Researcher: Which surface does this nanobody cover on its target, a lipocalin-like domain-containing protein from Capnocytophaga?

The target sequence is MRKLVGLAAVLALMGACSKKNASLEGNWKIGTITVNGKTQPLDDCTQKTYLSFGKDSITYHSFVAFDNCKENISSLAYVATSDSIKVTNELKRIERSHYQIKGDTLTITDEAEIRGQKLVSKVKLIRMTSDK

The starting nanobody is EVQLVESGGGLVQPGGSLRLSCAASGFTLGDADIGWFRQAPGQEREFVALIIPSVNLEDYSDSARGRFTISRDNAKNTVYLQMNSLKPEDTGVYFCAAIDAFWYYLGNYSYYWGQGTQVTVSS

Co-folded model of the target and the binder:
């Protein structure tokens, strides 16, 4: 079983209220990450991370401590439904995540299984009020 | 400058063994997630092995499982790939990569690649 983390979750997708991808569009700053309910510590660099959702792509603006907090920018194609995001990664695999927007909070939920150990991650991001 | 430099490749007969090294400079490997990938001529880069220190896990592709072992030596700032029982289909350029751990929580990956080392398995 291939397990580069971020394996697509198996989600029951029912007919949901239609919402355009426009509600995802915009800039979202990292807030919190939990894994199996446990909040993960974020260093000062990672706390600067934000995602920019366009029409067909997500641009990741990450700031990584081991790269001297240098901004690393990459873009990946995505397709969204009302409650899921499918991303084509650098190795051309499709990864699926559940998402939910409540007000200005985006929650992305991902499930993976590694050697029989289930990992459920939830990333909460906050919509940014200023654009670059 | 962050760099990853692979070494230890070479020509080996089927059934032979090689140990690849991935040395980091410009940063400390510490708890970074490190993967090994390979690319045969005319093919896309494919996953081989991954070490994730934060959850103390190692994973392998189906073709590598049982034959290859990934390990880490933090004192030498180096990750290794021990490859045993090599087959001609293991031929290719082997790359190590540091993986931004934040990205995998989003069902995605961002990679900081080394330059690669050639492995050739032929009789």
């Amino acid at each position: 079983m291939r397990k580069l983390v971020g394996l697509a979750a198996v989600l029951a997708l029912m007919g949901a209220c239609s919402k355009k991808n426009a509600s995802l569009e915009g800039n979202w700053k990292i807030g919190t990450i939990t894994v199996n309910g446990k909040t993960q510590p974020l260093d000062d660099c990672t706390q600067k991370t934000y995602l920019s959702f366009g029409k067909d792509s997500i641009t990741y603006h990450s700031f990584v401590a081991f790269d001297n907090c240098k901004e690393n920018i990459s873009s990946l194609a995505y397709v969204a439904t009302s409650d899921s995001i499918k991303v084509t990664n650098e190795l051309k695999r499709i990864e699926r995540s559940h998402y939910q927007i409540k007000g200005d909070t985006l929650t992305i939920t991902d499930e993976a299984e590694i050697r029989g150990q289930k990992l459920v991650s939830k990333v909460k991001l906050i919509r940014m009020t200023s654009d670059k | 400058e962050v760099q990853l430099v692979e070494s230890g490749g070479g020509l080996v007969q089927p059934g032979g063994s090689l140990r690849l090294s991935c040395a980091a400079s410009g940063f400390t490997l510490g708890d970074a997630d490190i993967g090994w990938f390979r690319q045969a001529p005319g093919q896309e880069r494919e996953f081989v092995a991954l070490i994730i220190p934060s959850v103390n896990l190692e994973d392998y592709s189906d073709s590598a499982r049982g034959r290859f072992t990934i390990s880490r030596d933090n004192a030498k700032n180096t990750v290794y790939l021990q490859m045993n029982s090599l087959k001609p289909e293991d031929t290719g350029v082997y790359f190590c990569a540091a993986i931004d751990a934040f990205w995998y929580y989003l069902g995605n990956y961002s990679y900081y690649w080394g330059q690669g080392t050639q492995v050739t398995v032929s009789s």

Modeller: It covers a set of beta strands and their adjoining loops, where hydrophobic and polar side chains mingle. CDR3 supplies most of the contact, helped by CDR1, CDR2 and the framework. Numbering runs sequentially along each chain rather than by an antibody scheme. All the structures and binding outcomes here are computed, with no measurements behind them.

Researcher: What does Y109Q do in CDR3, where the tyrosine rests against target L4?

Modeller: Predicted binding is unchanged, so the starting nanobody remains the working design. The binder repositions, and the glutamine only grazes target E90. The L4 contact seems dispensable.

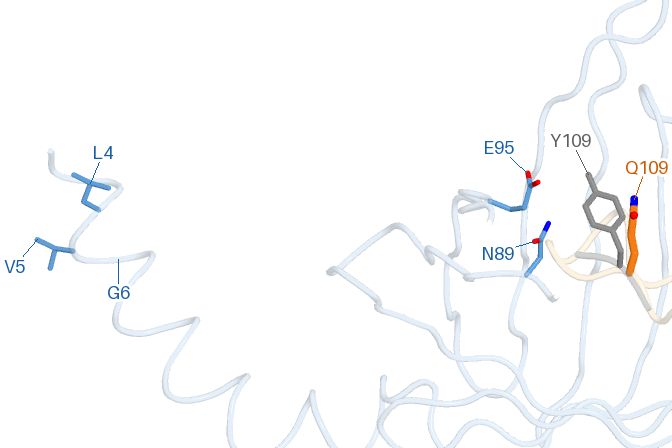
Y109Q near target L4, N89 and E95, with the old side chain gray, the new one orange and target residues blue. Throughout, dashed lines are the polar contacts of just the one model drawn; the description keeps to bonds found in a majority of the models.

Researcher: CDR3's L106 sits against target L51, I108 and V123. How does L106M fare?

Modeller: It is expected to leave affinity about the same, and leucine stays. Methionine retains only V123, the binder settles differently, and its N108 leaves target L76. This greasy patch apparently accepts either hydrophobic side chain.

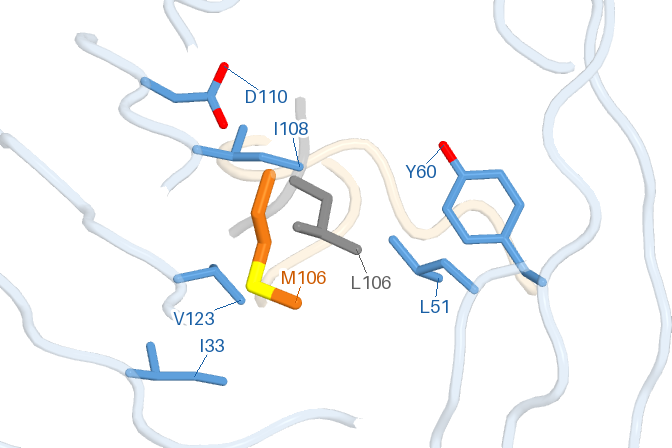
L106M beside target L51, I108 and V123.

Researcher: In CDR2, E58 makes a backbone hydrogen bond to target R115. What about E58W?

Modeller: There is no real change in predicted binding, so it is set aside. Tryptophan lies against R115 in place of the hydrogen bond, perhaps an even trade.

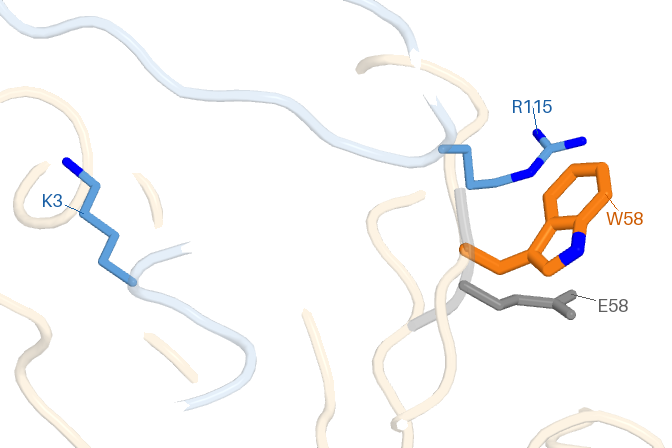
E58W with target K3 and R115.

Researcher: And E58Q, at that same contact with target R115?

Modeller: This mutant is predicted to bind about as well as the working design, which keeps E58. Glutamine preserves the backbone hydrogen bond, suggesting that the negative charge adds little in this setting.

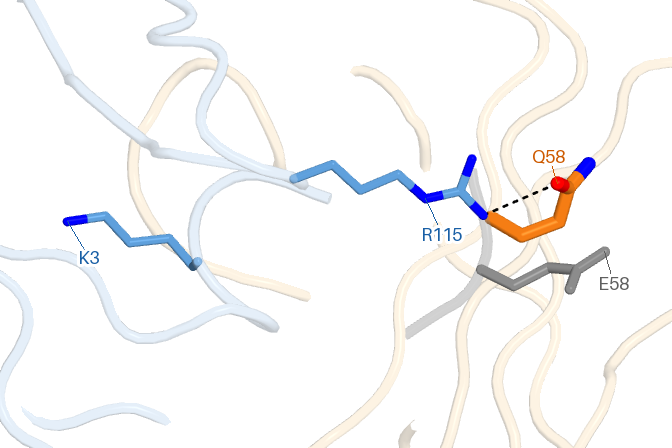
E58Q alongside target K3 and R115.

Researcher: G107 in CDR3 hydrogen-bonds through its backbone to target D110. What comes of G107K?

Modeller: It is expected to enhance affinity, and G107K enters the working design. Lysine lies against target E95 and D110, while the binder moves and loses both that backbone bond and the contact between its L57 and target I114. A long, positive side chain probably suits these acidic neighbours, to which glycine can offer only backbone.

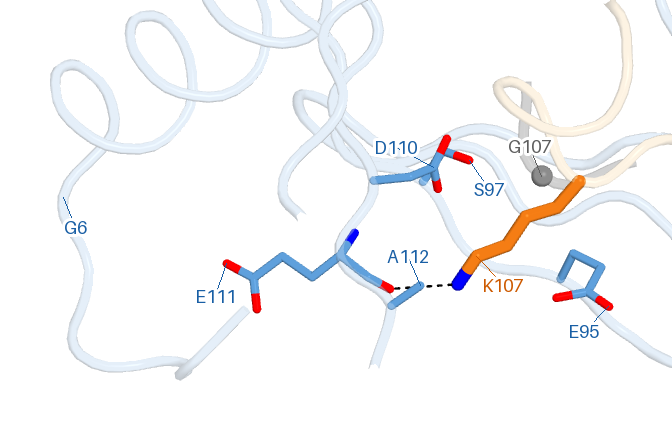
G107K among target E95, S97 and D110.

Researcher: CDR3's W103 now touches target T49, L51, Y60 and S62, with a hydrogen bond to S62. What happens with W103D?

Modeller: Predicted binding is greatly improved, and the substitution is carried forward. Aspartate keeps only the bond to S62. In CDR2, V55 and L57 reach target L119 and I114, and E58 forms a salt bridge with target R115. Meanwhile, binder A98, K107 and N108 lose contact with target F66, E95 and L76, respectively. One reading is that a small polar residue satisfies the serine while letting CDR2 settle closer than the bulky ring allows.

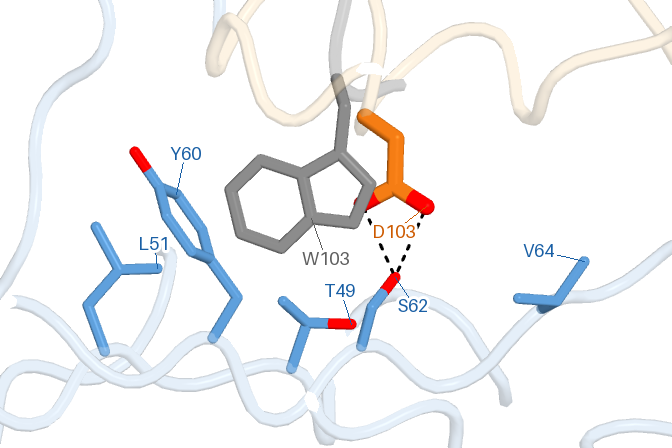
W103D with target T49, L51, Y60 and S62.

Researcher: N56 in CDR2 has no consistent partner on the target. Does N56D matter?

Modeller: Expected affinity holds level, so N56 stays. Aspartate finds no partner either, which may explain the indifference. Binder Y112 slips off target V64 without evident cost.

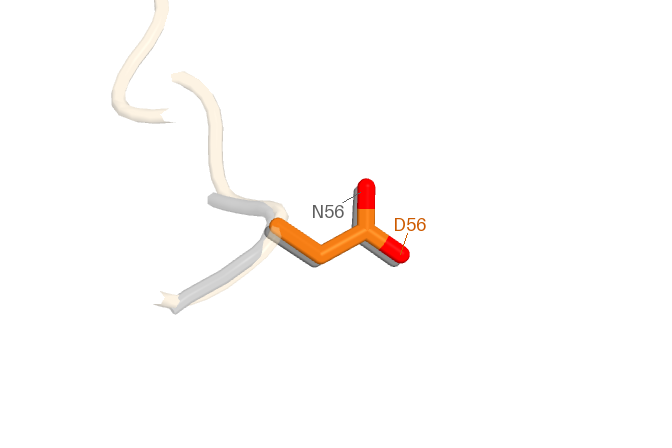
N56D, with no target residue near enough to draw.

Researcher: By now the binder's Y109 lies against target N89, L91 and E95. How about Y109G?

Modeller: Predicted binding is much the same, and the tyrosine is retained. Glycine merely brushes target L76 and E90, but binder R45 meets target L91, K107 regains target E95, and N108 hydrogen-bonds to target S62. Those gains may offset the missing ring.

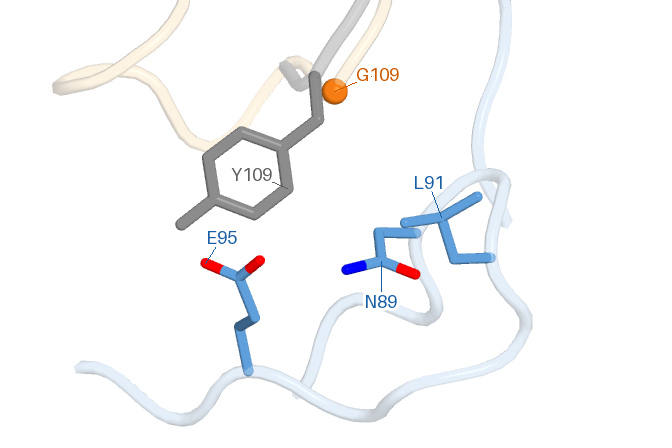
Y109G near target N89, L91 and E95.

Researcher: A101 in CDR3 makes no lasting contact with the target. What does A101P do?

Modeller: The mutant is predicted to bind more tightly, making the working design G107K+W103D+A101P. Proline has no regular target partner either. Binder N108 gains a hydrogen bond to target S62, while V55 and Y112 part from target L119 and V64. Since proline restricts the backbone, it may hold CDR3 in a shape that fits, though that is an inference.

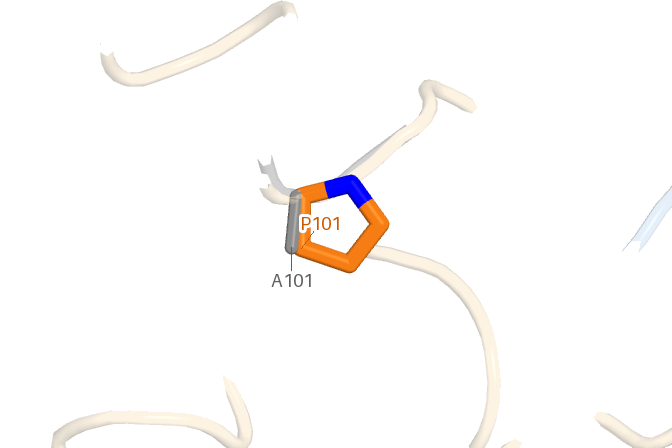
A101P, with no target residue within drawing distance.

Researcher: Over in CDR1, F27 leans on target F66. What is the effect of F27T?

Modeller: It is expected to reduce affinity, so F27 stays. Threonine still touches F66 and hydrogen-bonds to its backbone, and binder V55 reaches target V35 and L119. However, the salt bridge that K107 now makes with target D110 is lost, as is N108's bond to target S62. Pairing two aromatic rings may help seat the rest of the interface.

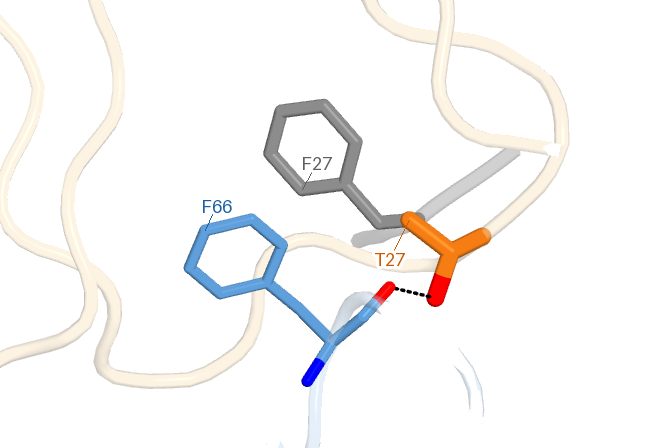
F27T next to target F66.

Researcher: D100 in CDR3 contacts target V64. How does D100Q compare?

Modeller: Predicted binding is reduced, and the aspartate is kept. Glutamine still meets V64, and contacts appear elsewhere, including binder A98 with target F66. But D103 and N108 lose their hydrogen bonds to target S62, and L106 leaves target L51. The longer, neutral side chain probably disturbs how the loop presents these residues.

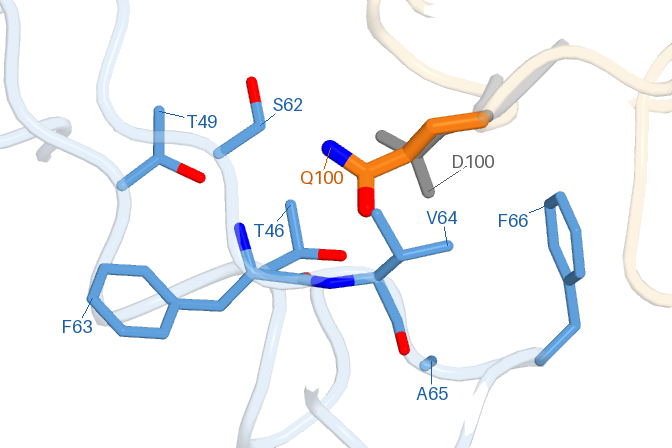
D100Q amid target S62, V64 and F66.

Researcher: What about Y104V? That CDR3 tyrosine has no persistent target contact.

Modeller: This mutant is predicted to bind far more weakly and is dropped. Valine also lacks a partner. Binder L57 loses target I114, while A98, Y105 and K107 gain target F66, S121 and E95. The contacts do not explain so large an effect. The ring might support the loop's own fold.

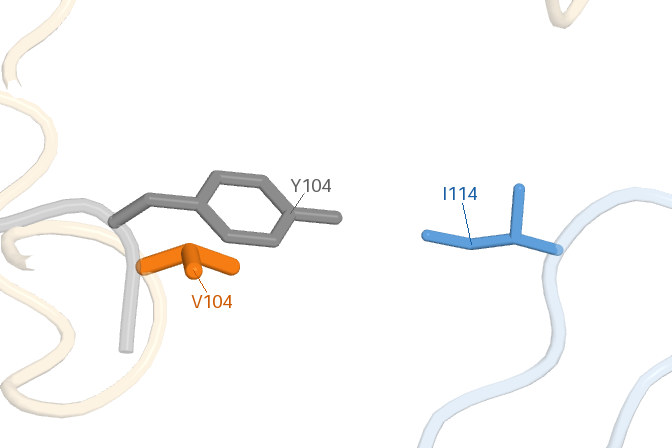
Y104V in the vicinity of target I114.

Researcher: The binder's K107 lies along target D110 and forms a salt bridge with it. What follows from K107Y?

Modeller: A large fall in affinity is expected, so lysine remains. Tyrosine touches target S97 and D110 but cannot make the salt bridge. Binder N108 also loses its bond to target S62, and Y109 leaves target E95. New contacts, such as binder L106 with target Y60, apparently cannot make up for the missing charge.

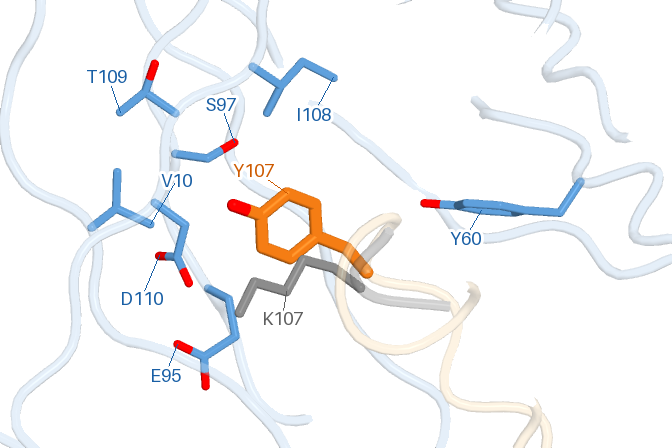
K107Y surrounded by target Y60, E95, S97 and D110.

Researcher: I99, near the base of CDR3, only skims target F66. How does I99Y turn out?

Modeller: Predicted binding is sharply reduced, and isoleucine stays. Tyrosine's contact with F66 is just as faint, and binder Y105 gains target S121, so the interface offers no clear explanation. Possibly the larger ring crowds the nanobody's own structure.

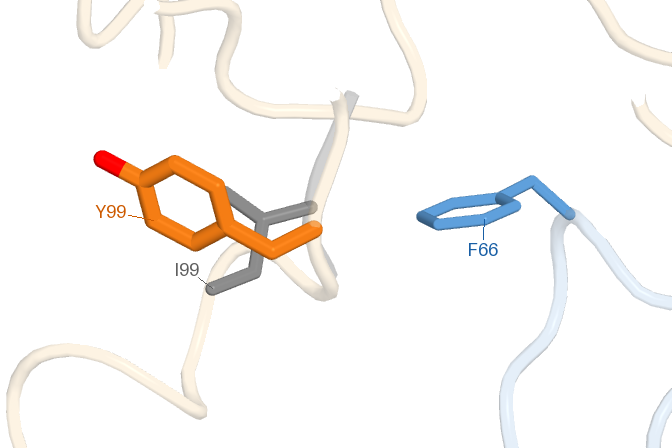
I99Y shown with target F66.

Researcher: And K107R, replacing the lysine that pairs with target D110?

Modeller: The two are predicted to bind about equally, so the working design keeps lysine. Arginine preserves both the contact and the salt bridge, while binder V55 and Y105 pick up target V35 and S121. Taken with glycine and tyrosine, this suggests that a long, positive side chain matters more than its exact shape.

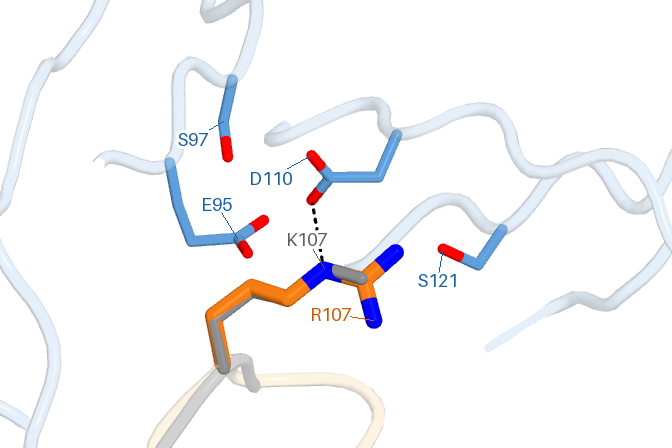
K107R beside target E95, S97, D110 and S121.

Researcher: Binder Y109 currently rests on target N89 and E95. What does Y109A give?

Modeller: It is predicted to bind more weakly and is not adopted. Alanine scarcely reaches target E90, and binder S110 loses its hydrogen bond to target S74, although A98, Y105 and Y111 gain target F66, S121 and E90. Losing the ring cannot be the whole reason, because glutamine and glycine are tolerated in earlier working designs. The tyrosine's value may depend on how the surrounding loop sits.

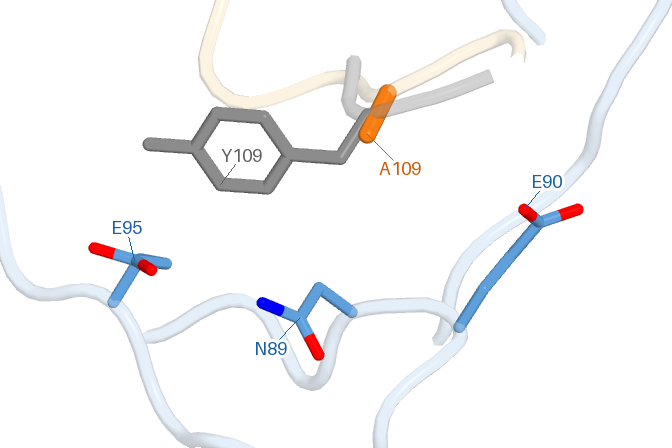
Y109A with target N89, E90 and E95.

Researcher: Which design ranks highest overall?

Modeller: A101P+W103D+G107K, which is predicted to bind far more tightly than the starting nanobody and has a confidently modelled interface.

Its sequence is EVQLVESGGGLVQPGGSLRLSCAASGFTLGDADIGWFRQAPGQEREFVALIIPSVNLEDYSDSARGRFTISRDNAKNTVYLQMNSLKPEDTGVYFCAAIDPFDYYLKNYSYYWGQGTQVTVSS

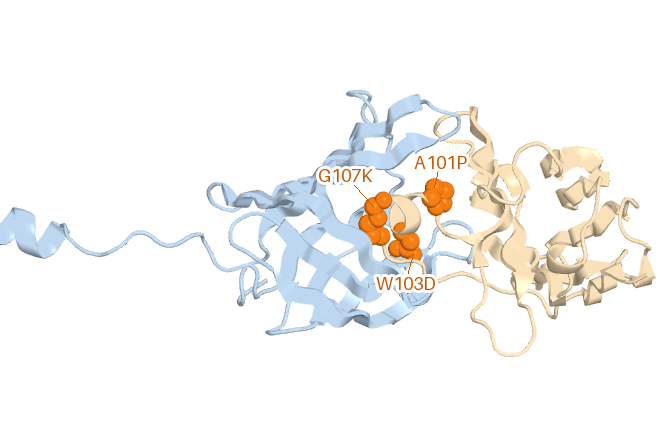
The whole final complex, with the target pale blue, the binder pale orange and the side chains of A101P+W103D+G107K as orange spheres.

Researcher: So what does this target want from a binder?

Modeller: The predictions favor a CDR3 that matches the strands patch by patch. That means lysine or arginine at 107 facing target D110, and a small aspartate rather than tryptophan at 103 facing target S62. Binder N108 and S110 extend the hydrogen bonding to target S74. Hydrophobic residues cover the greasy parts, with F102 and Y105 around target I33, and leucine or methionine at 106 against target V123.

On the loops, the modelled interface sets the binder's aromatic F27 and Y112 against target F66, and its F37, Y111 and W113 against target L91. CDR2 meets target I114 and R115. Several of these positions are never varied, so their importance is inferred from contacts alone.

The predictions also favor keeping the binder's I99, D100, P101, Y104 and, in the final loop, Y109, even though some hardly meet the target. They argue against tyrosine at 99 or 107, glutamine at 100, and trading the rings at 27, 104 and 109 for threonine, valine and alanine, respectively.